The target is the DUF448 domain-containing protein of Mycoplasmopsis synoviae.

Target sequence: MKNEKNNITRKCIVTSLILPVEKLTRFSFNKTTKELKLDIDKNLKSRGAYFLKNKDNWEILKKRRLLNKTFKYNFTIDIYNDIEKALWGTYEQEKNK

Starting nanobody binder, numbered sequentially: EVQLVESGGGVVQPGRSLRLSCAASGFTIGNKEMHWVRQAPGKGLEWIGNIFGRISPPYNPSLKSLVTISRDDSTNTLYLQMNSLRAEDTAIYYCARSNYVSLLMVNAQGLQSWGKGTLVTVSS

This is the structural model for those sequences.
Amino acid sequence: MKNEKNNITRKCIVTSLILPVEKLTRFSFNKTTKELKLDIDKNLKSRGAYFLKNKDNWEILKKRRLLNKTFKYNFTIDIYNDIEKALWGTYEQEKNK
Amino acid sequence: EVQLVESGGGVVQPGRSLRLSCAASGFTIGNKEMHWVRQAPGKGLEWIGNIFGRISPPYNPSLKSLVTISRDDSTNTLYLQMNSLRAEDTAIYYCARSNYVSLLMVNAQGLQSWGKGTLVTVSS
Repeated sequence: MKNEKNNITRKCIVTSLILPVEKLTRFSFNKTTKELKLDIDKNLKSRGAYFLKNKDNWEILKKRRLLNKTFKYNFTIDIYNDIEKALWGTYEQEKNK
Repeated sequence: EVQLVESGGGVVQPGRSLRLSCAASGFTIGNKEMHWVRQAPGKGLEWIGNIFGRISPPYNPSLKSLVTISRDDSTNTLYLQMNSLRAEDTAIYYCARSNYVSLLMVNAQGLQSWGKGTLVTVSS
């Protein structure tokens, strides 16, 4: 059994657990352009923050503004609400005929 | 192979409405952040808006009252509804795909896959 294979690991900013990166959600922030992205392919070079995606962890992340702390930038509550919709949202747009 | 094909452009009178389509193949549009961008003659790229998942679409603030982005997952098609068209809306309109979800600030230069565009001319 190949338990020795080293996968890239990162710390969840909510739980402090160190987990394989493929089990984590990554945010990427480019300080020069002020671009915040959900980095699906995990190939962006900008500073990243990782969290274990579940509702309980998200509520802690949002209440404590952990992205603001991690990226040293003042993201508003509206941005956190938009992120929440990106992670678990319901389609709200007019039905296209 | 990823393909994006815009259609629905043409000559329209000022004040009228027009709906553009973007047919996608090689991927499922609901799984990617999809954008509309335009380029007026002699101008740079101007981002219009995007759609991803269940988020209400963000729009360029200068255009938000005039445009609506939607998609039909059953036909894998992205739409741009434009209302009250003006001469300055004359442009080539592109749809484009991102491999990210843009949560703050959008850079049209960073989009990964582009269609060839469809020309909209607003003229009497």

All structures and binding effects here are computed rather than measured, and may be mistaken.

## Mutant 1

In the binder's CDR3 loop, L103 contacts target F27, L36, K37, L38 and I83. Does L103N give better predicted affinity than the parent sequence, meaning the best design so far?

Result: No, poorer predicted affinity. The mutant cannot be placed reliably on the target, probably because polar asparagine suits this largely hydrophobic site poorly.

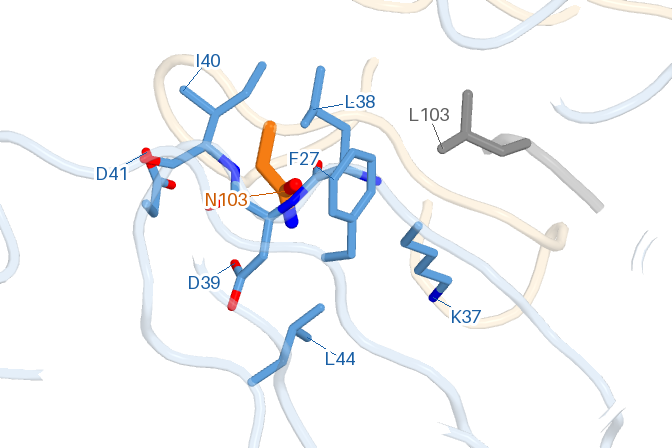
L103N overlaid on the parent's pose near target F27, K37 and L38, with the old side chain gray, the new one orange and target residues blue. Here and below, any dashes link polar atoms that lie close in one sampled model; a bond that most other predictions lack is treated as absent in the text.

## Mutant 2

Binder N99 only grazes target I40 and D41. Does N99F compromise predicted binding?

Result: Yes, it compromises it. No dependable binding position emerges; an aromatic ring may be too bulky or too nonpolar beside the target's aspartate.

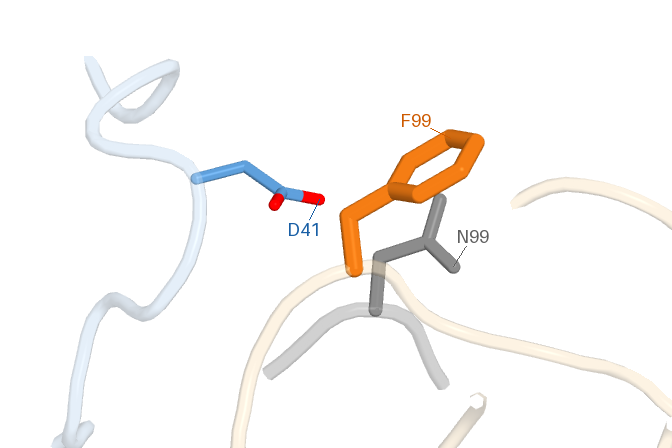
N99F beside target D41.

## Mutant 3

Binder Y100 rests against target K37 and L44. Does Y100L raise predicted binding?

Result: It doesn't; it lowers it. The new contacts are uncertain, but leucine may cover these side chains less well than a broad ring does.

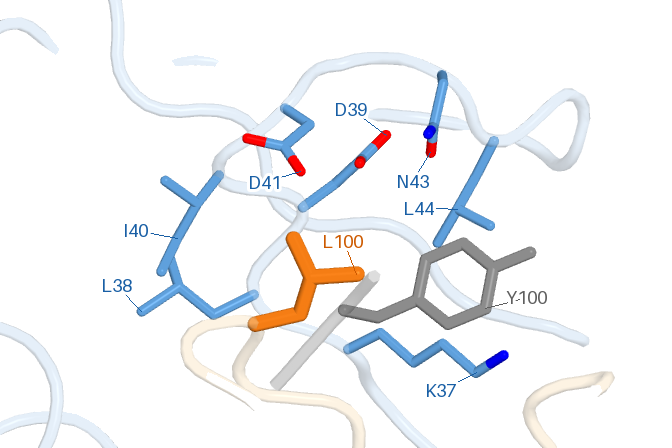
Y100L with target K37, N43 and L44.

## Mutant 4

Binder P57 has no stable target contact, while L104 nestles among target L36, Y73, F75 and I79. Is P57T+L104S expected to impair binding?

Result: Yes, modelled binding is impaired, and the complex is uncertain. Small, polar serine probably leaves the hydrophobic patch uncovered, though P57T could contribute.

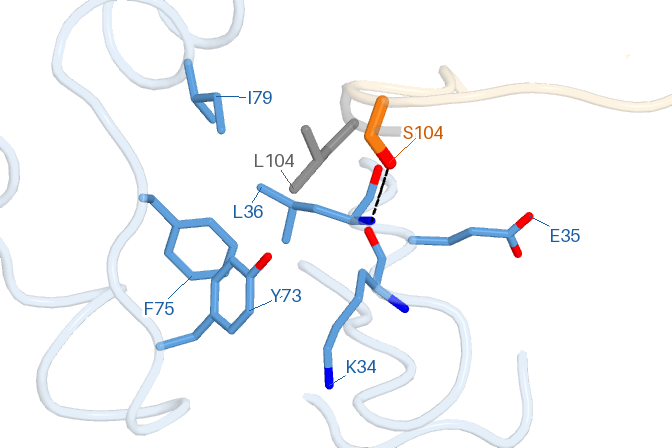
L104S with target L36, Y73, F75 and I79.

## Mutant 5

Binder I51 makes no lasting target contact; L103 lies against target F27, L38 and I83. Which is predicted to bind more strongly, I51L+L103K or the parent sequence?

Result: The parent sequence. The mutant has no reliable placement. Burying lysine's charge would plausibly be costly, although the two edits are not tested separately.

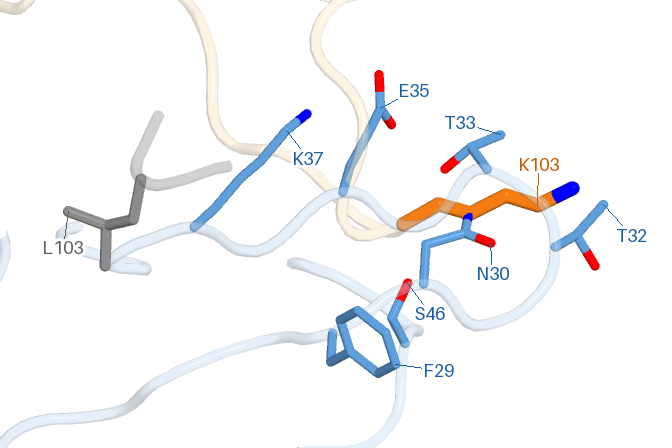
L103K overlaid on the parent's pose, with target F29, E35 and K37.

## Mutant 6

Binder S102 brushes target L36 and K37, next to L103 in its hydrophobic site. How is predicted binding affected by S102M+L103V?

Result: Negatively, with no trustworthy geometry to inspect. Valine may be too short to replace leucine, or methionine may crowd the loop.

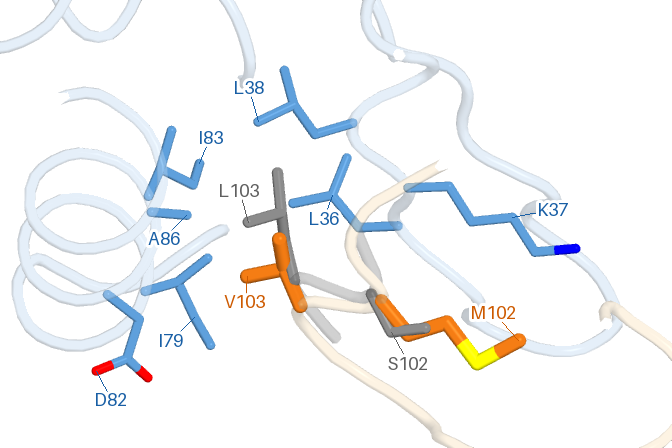
S102M+L103V with target L36, K37, L38 and I83.

## Mutant 7

Binder N99 sits at the fringe of target I40 and D41. Does N99M give better predicted affinity than the parent sequence?

Result: No, poorer predicted affinity, and the binding position is unclear. Together with N99F, this suggests that larger nonpolar residues fit badly here.

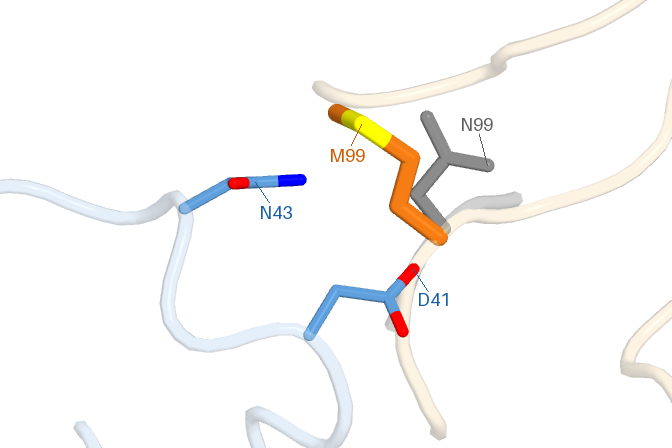
N99M near target D41 and N43.

## Mutant 8

Binder L104 covers the patch around target Y73 and F75, and M105 leans on target K34 and E35. Does L104F+M105Y compromise predicted binding?

Result: Yes, it compromises it, so the starting design remains the parent sequence. With no reliable model of the complex, contacts cannot show which edit is responsible.

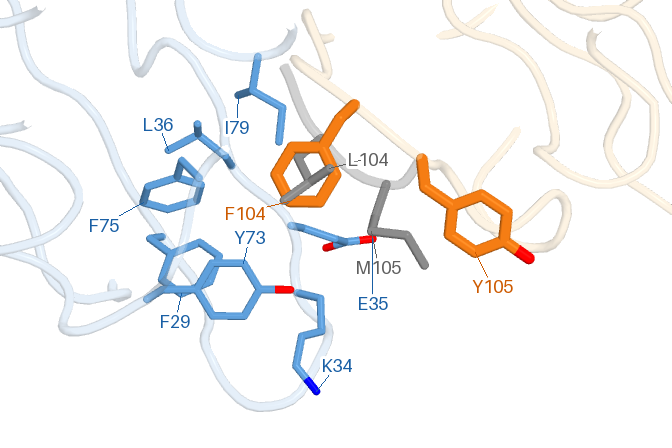
L104F+M105Y with target K34, E35, Y73 and F75.

## Mutant 9

Neither binder N31 in CDR1 nor P58 in CDR2 touches the target consistently. Does N31R+P58K raise predicted binding?

Result: It does, by a large margin, and this mutant becomes the parent sequence. Binder K58 forms a salt bridge with target D82, which binder L103 now also touches, while R31 has no steady partner. The new charge pair is a plausible explanation, but neither edit is tested alone.

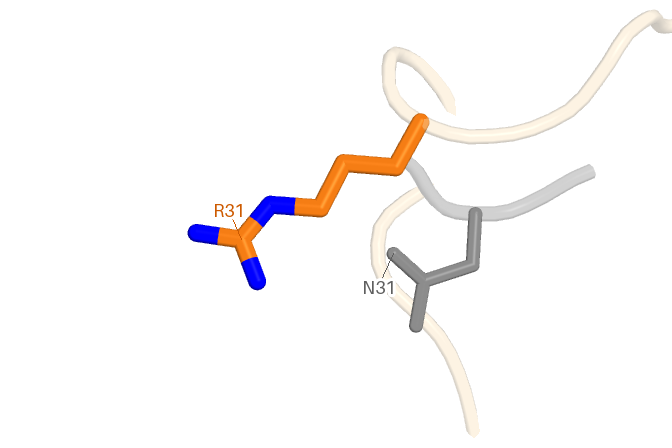
N31R, with no target residue close enough to draw.

## Mutant 10

Binder L104 touches target L36, Y73, F75 and I79 and shares a backbone hydrogen bond with that L36. Is L104F alone expected to impair binding?

Result: No; predicted binding is left about intact, and the parent sequence stays. F104 keeps those contacts and adds target K34, while binder F52 loses target A86 and binder L103 loses target D82. The patch seems to tolerate a ring. That casts suspicion on M105Y in mutant 8, although the parent differed.

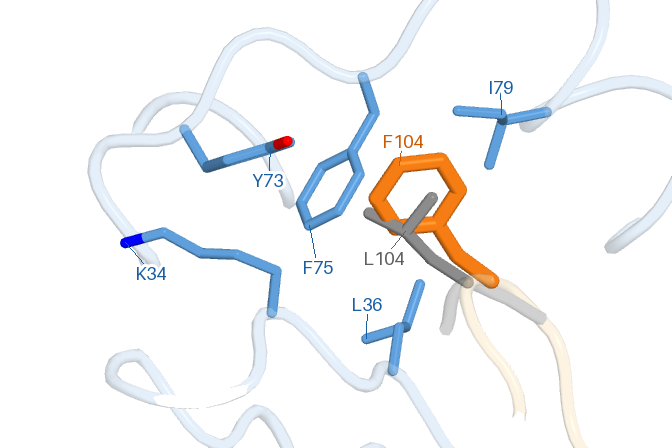
L104F with target K34, L36, Y73, F75 and I79.

## Mutant 11

Binder R54, in CDR2, forms a salt bridge with target E94. Which is predicted to bind more strongly, R54N or the parent sequence?

Result: Neither; they look equivalent, and the edit is not kept. N54 hydrogen-bonds to the backbone of target T90, perhaps offsetting the lost bridge.

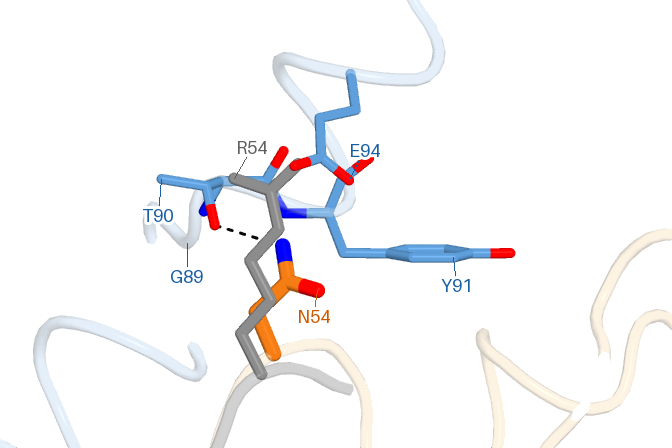
R54N near target T90 and E94.

## Mutant 12

Binder R54 still pairs with target E94. How is predicted binding affected by the charge reversal R54E?

Result: Positively, and the edit joins the parent sequence. E54 lies against target G89 and T90, hydrogen-bonding to both the backbone and side chain of T90. Binder Y100 gains a hydrogen bond to target N43, while binder L103 loses target L38. The close polar fit at T90 may be worth more than the salt bridge, since exposed charge pairs compete with water.

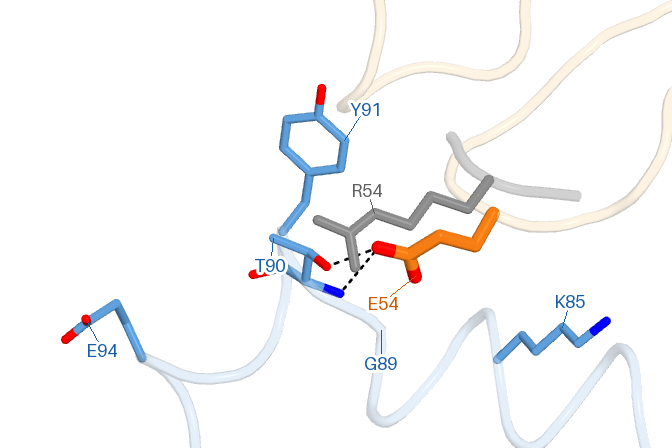
R54E with target G89, T90 and E94.

## Mutant 13

Binder G53 skims target Y91, and I55 rests on the target helix at D82 and K85. Does G53A+I55E give better predicted affinity than the parent sequence?

Result: No, far poorer predicted affinity, with no dependable placement. Glutamate may be repelled by target D82, or alanine may strain a turn that needs glycine's flexibility.

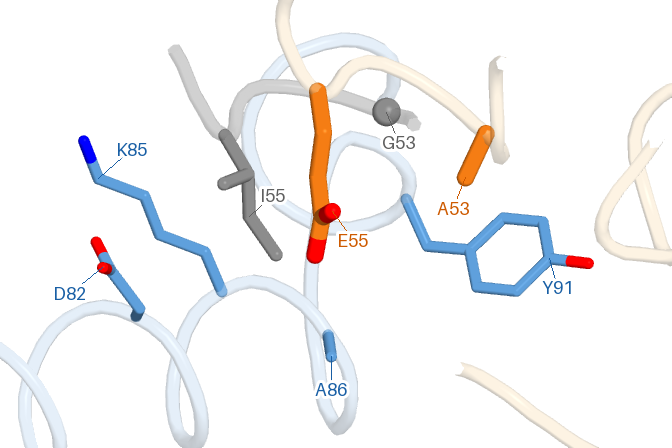
G53A+I55E with target D82, K85 and Y91.

## Mutant 14

Binder E54 hydrogen-bonds to target T90, and I55 contacts target D82 and K85. Does E54G+I55L compromise predicted binding?

Result: Yes, it compromises it. G54 merely grazes target Y91, and L55 retains only target K85. The binder's CDR3 gains contacts with target F27, L38 and D41 but loses those with N43 and D82. A looser CDR2 fit, from either edit or both, probably explains the decline.

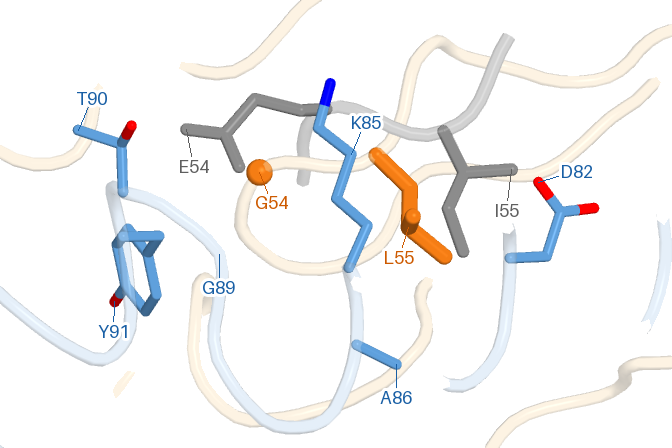
E54G+I55L with target D82, K85, T90 and Y91.

## Mutant 15

Binder N99 lightly touches target I40 and D41; V101 contacts target L38 and shares a backbone hydrogen bond with it. Does N99D+V101I raise predicted binding?

Result: It doesn't; it lowers it sharply. I101 keeps its hold on target L38 and adds I40 and A86, but D99 has no stable partner, and binder Y100 loses its bond to target N43. Repulsion from target D41 or crowding by isoleucine may outweigh the added contacts.

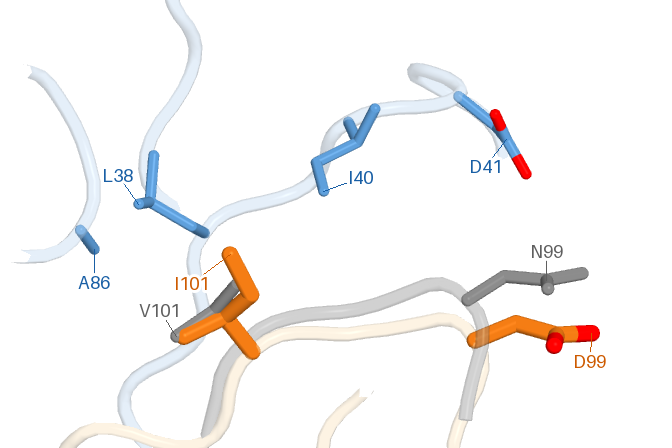
N99D+V101I with target L38, I40, D41 and A86.

## Mutant 16

Binder M105 lies along target K34 and E35, and N107 hydrogen-bonds to that E35. Is M105G+N107R expected to impair binding?

Result: No, it improves predicted binding, and both edits are carried forward. R107 presses against target E35 and forms a salt bridge with it, while G105 scarcely reaches the target. Binder L103 regains target L38, and binder Y100 loses its bond to target N43. The charge pair may drive the gain, with glycine making room, but their shares are unknown.

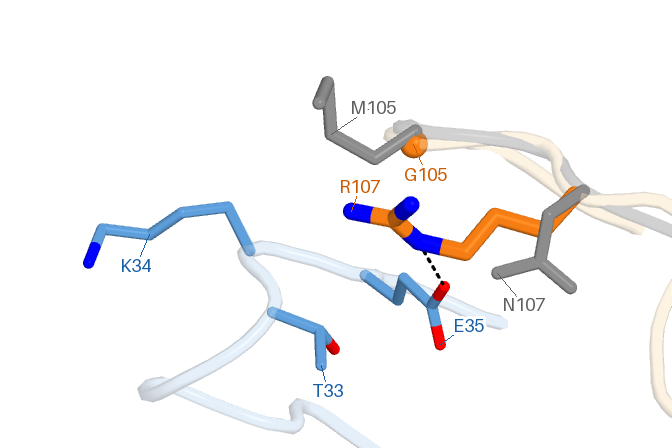
M105G+N107R with target T33, K34 and E35.

## Mutant 17

Binder F52 touches target A86, and L104 sits among target L36, Y73, F75 and I79. Which is predicted to bind more strongly, F52Y+L104G or the parent sequence?

Result: The parent sequence. Y52 still touches target A86, but G104 gives up most of the hydrophobic patch, and binder R107 loses target E35. Removing the leucine side chain seems the likelier cause, in line with mutant 4.

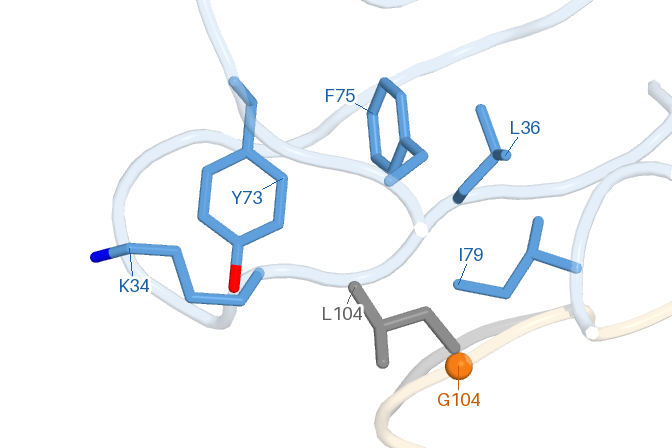
L104G with target L36, Y73, F75 and I79.

## Mutant 18

Binder I55 contacts target D82 and K85, while G105 just brushes target K34 and E35. How is predicted binding affected by I55F+G105H?

Result: Very negatively. F55 touches target K85 and A86, H105 meets target K34 and E35 with a hydrogen bond to the K34 backbone, and binder R107 adds target T33. However, binder R31 and F52 lose target Y91 and A86 respectively, and binder E54 loses a hydrogen bond to target T90. The bulkier residues may push CDR1 and CDR2 out of position.

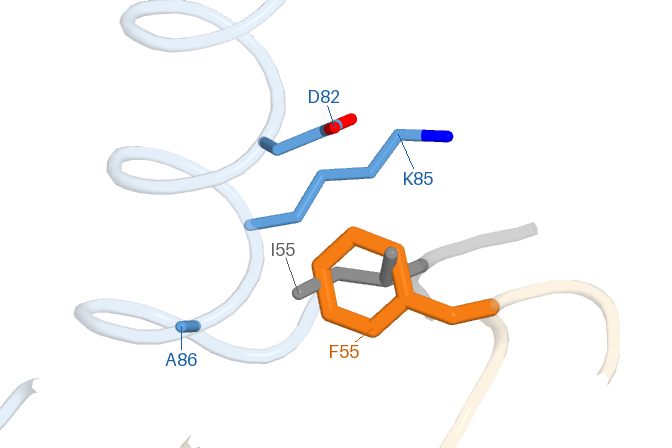
I55F with target D82, K85 and A86.

## The overall best design

Mutant 16 ranks highest. It carries N31R+R54E+P58K+M105G+N107R and is predicted to bind far better than the start, with a confidently modelled interface.

Final sequence: EVQLVESGGGVVQPGRSLRLSCAASGFTIGRKEMHWVRQAPGKGLEWIGNIFGEISPKYNPSLKSLVTISRDDSTNTLYLQMNSLRAEDTAIYYCARSNYVSLLGVRAQGLQSWGKGTLVTVSS

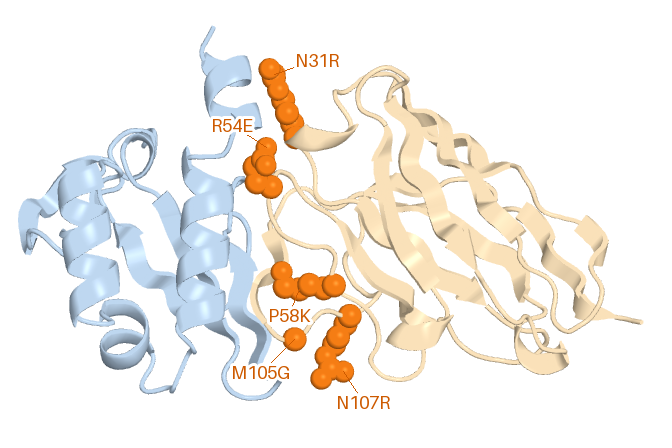
The final complex, with the target pale blue, the binder pale orange and side chains that differ from the start as orange spheres.

## What this target wants

The predictions favor a CDR3 whose backbone pairs with a target strand, binder V101 bonding to target L38, and binder L103 and L104 to target L36. They favor leucine at binder position 103, leucine or phenylalanine at 104 against target Y73, F75 and I79, and tyrosine at 100 against target K37 and L44.

Around this core, the favored design pairs binder K58 with target D82 and binder R107 with target E35, though these arrive alongside R31 and G105 respectively. Binder E54 hydrogen-bonds to target T90, and hydrophobic F52 and I55 rest on the target helix. Binder R31 and framework D73 both meet target Y91.

The predictions disfavor small or polar residues at binder positions 103 and 104, and large nonpolar ones at 99. On the less certain evidence of paired edits, they also favor keeping binder I55, avoiding rings at 105, and keeping acidic side chains away from target D41 and D82.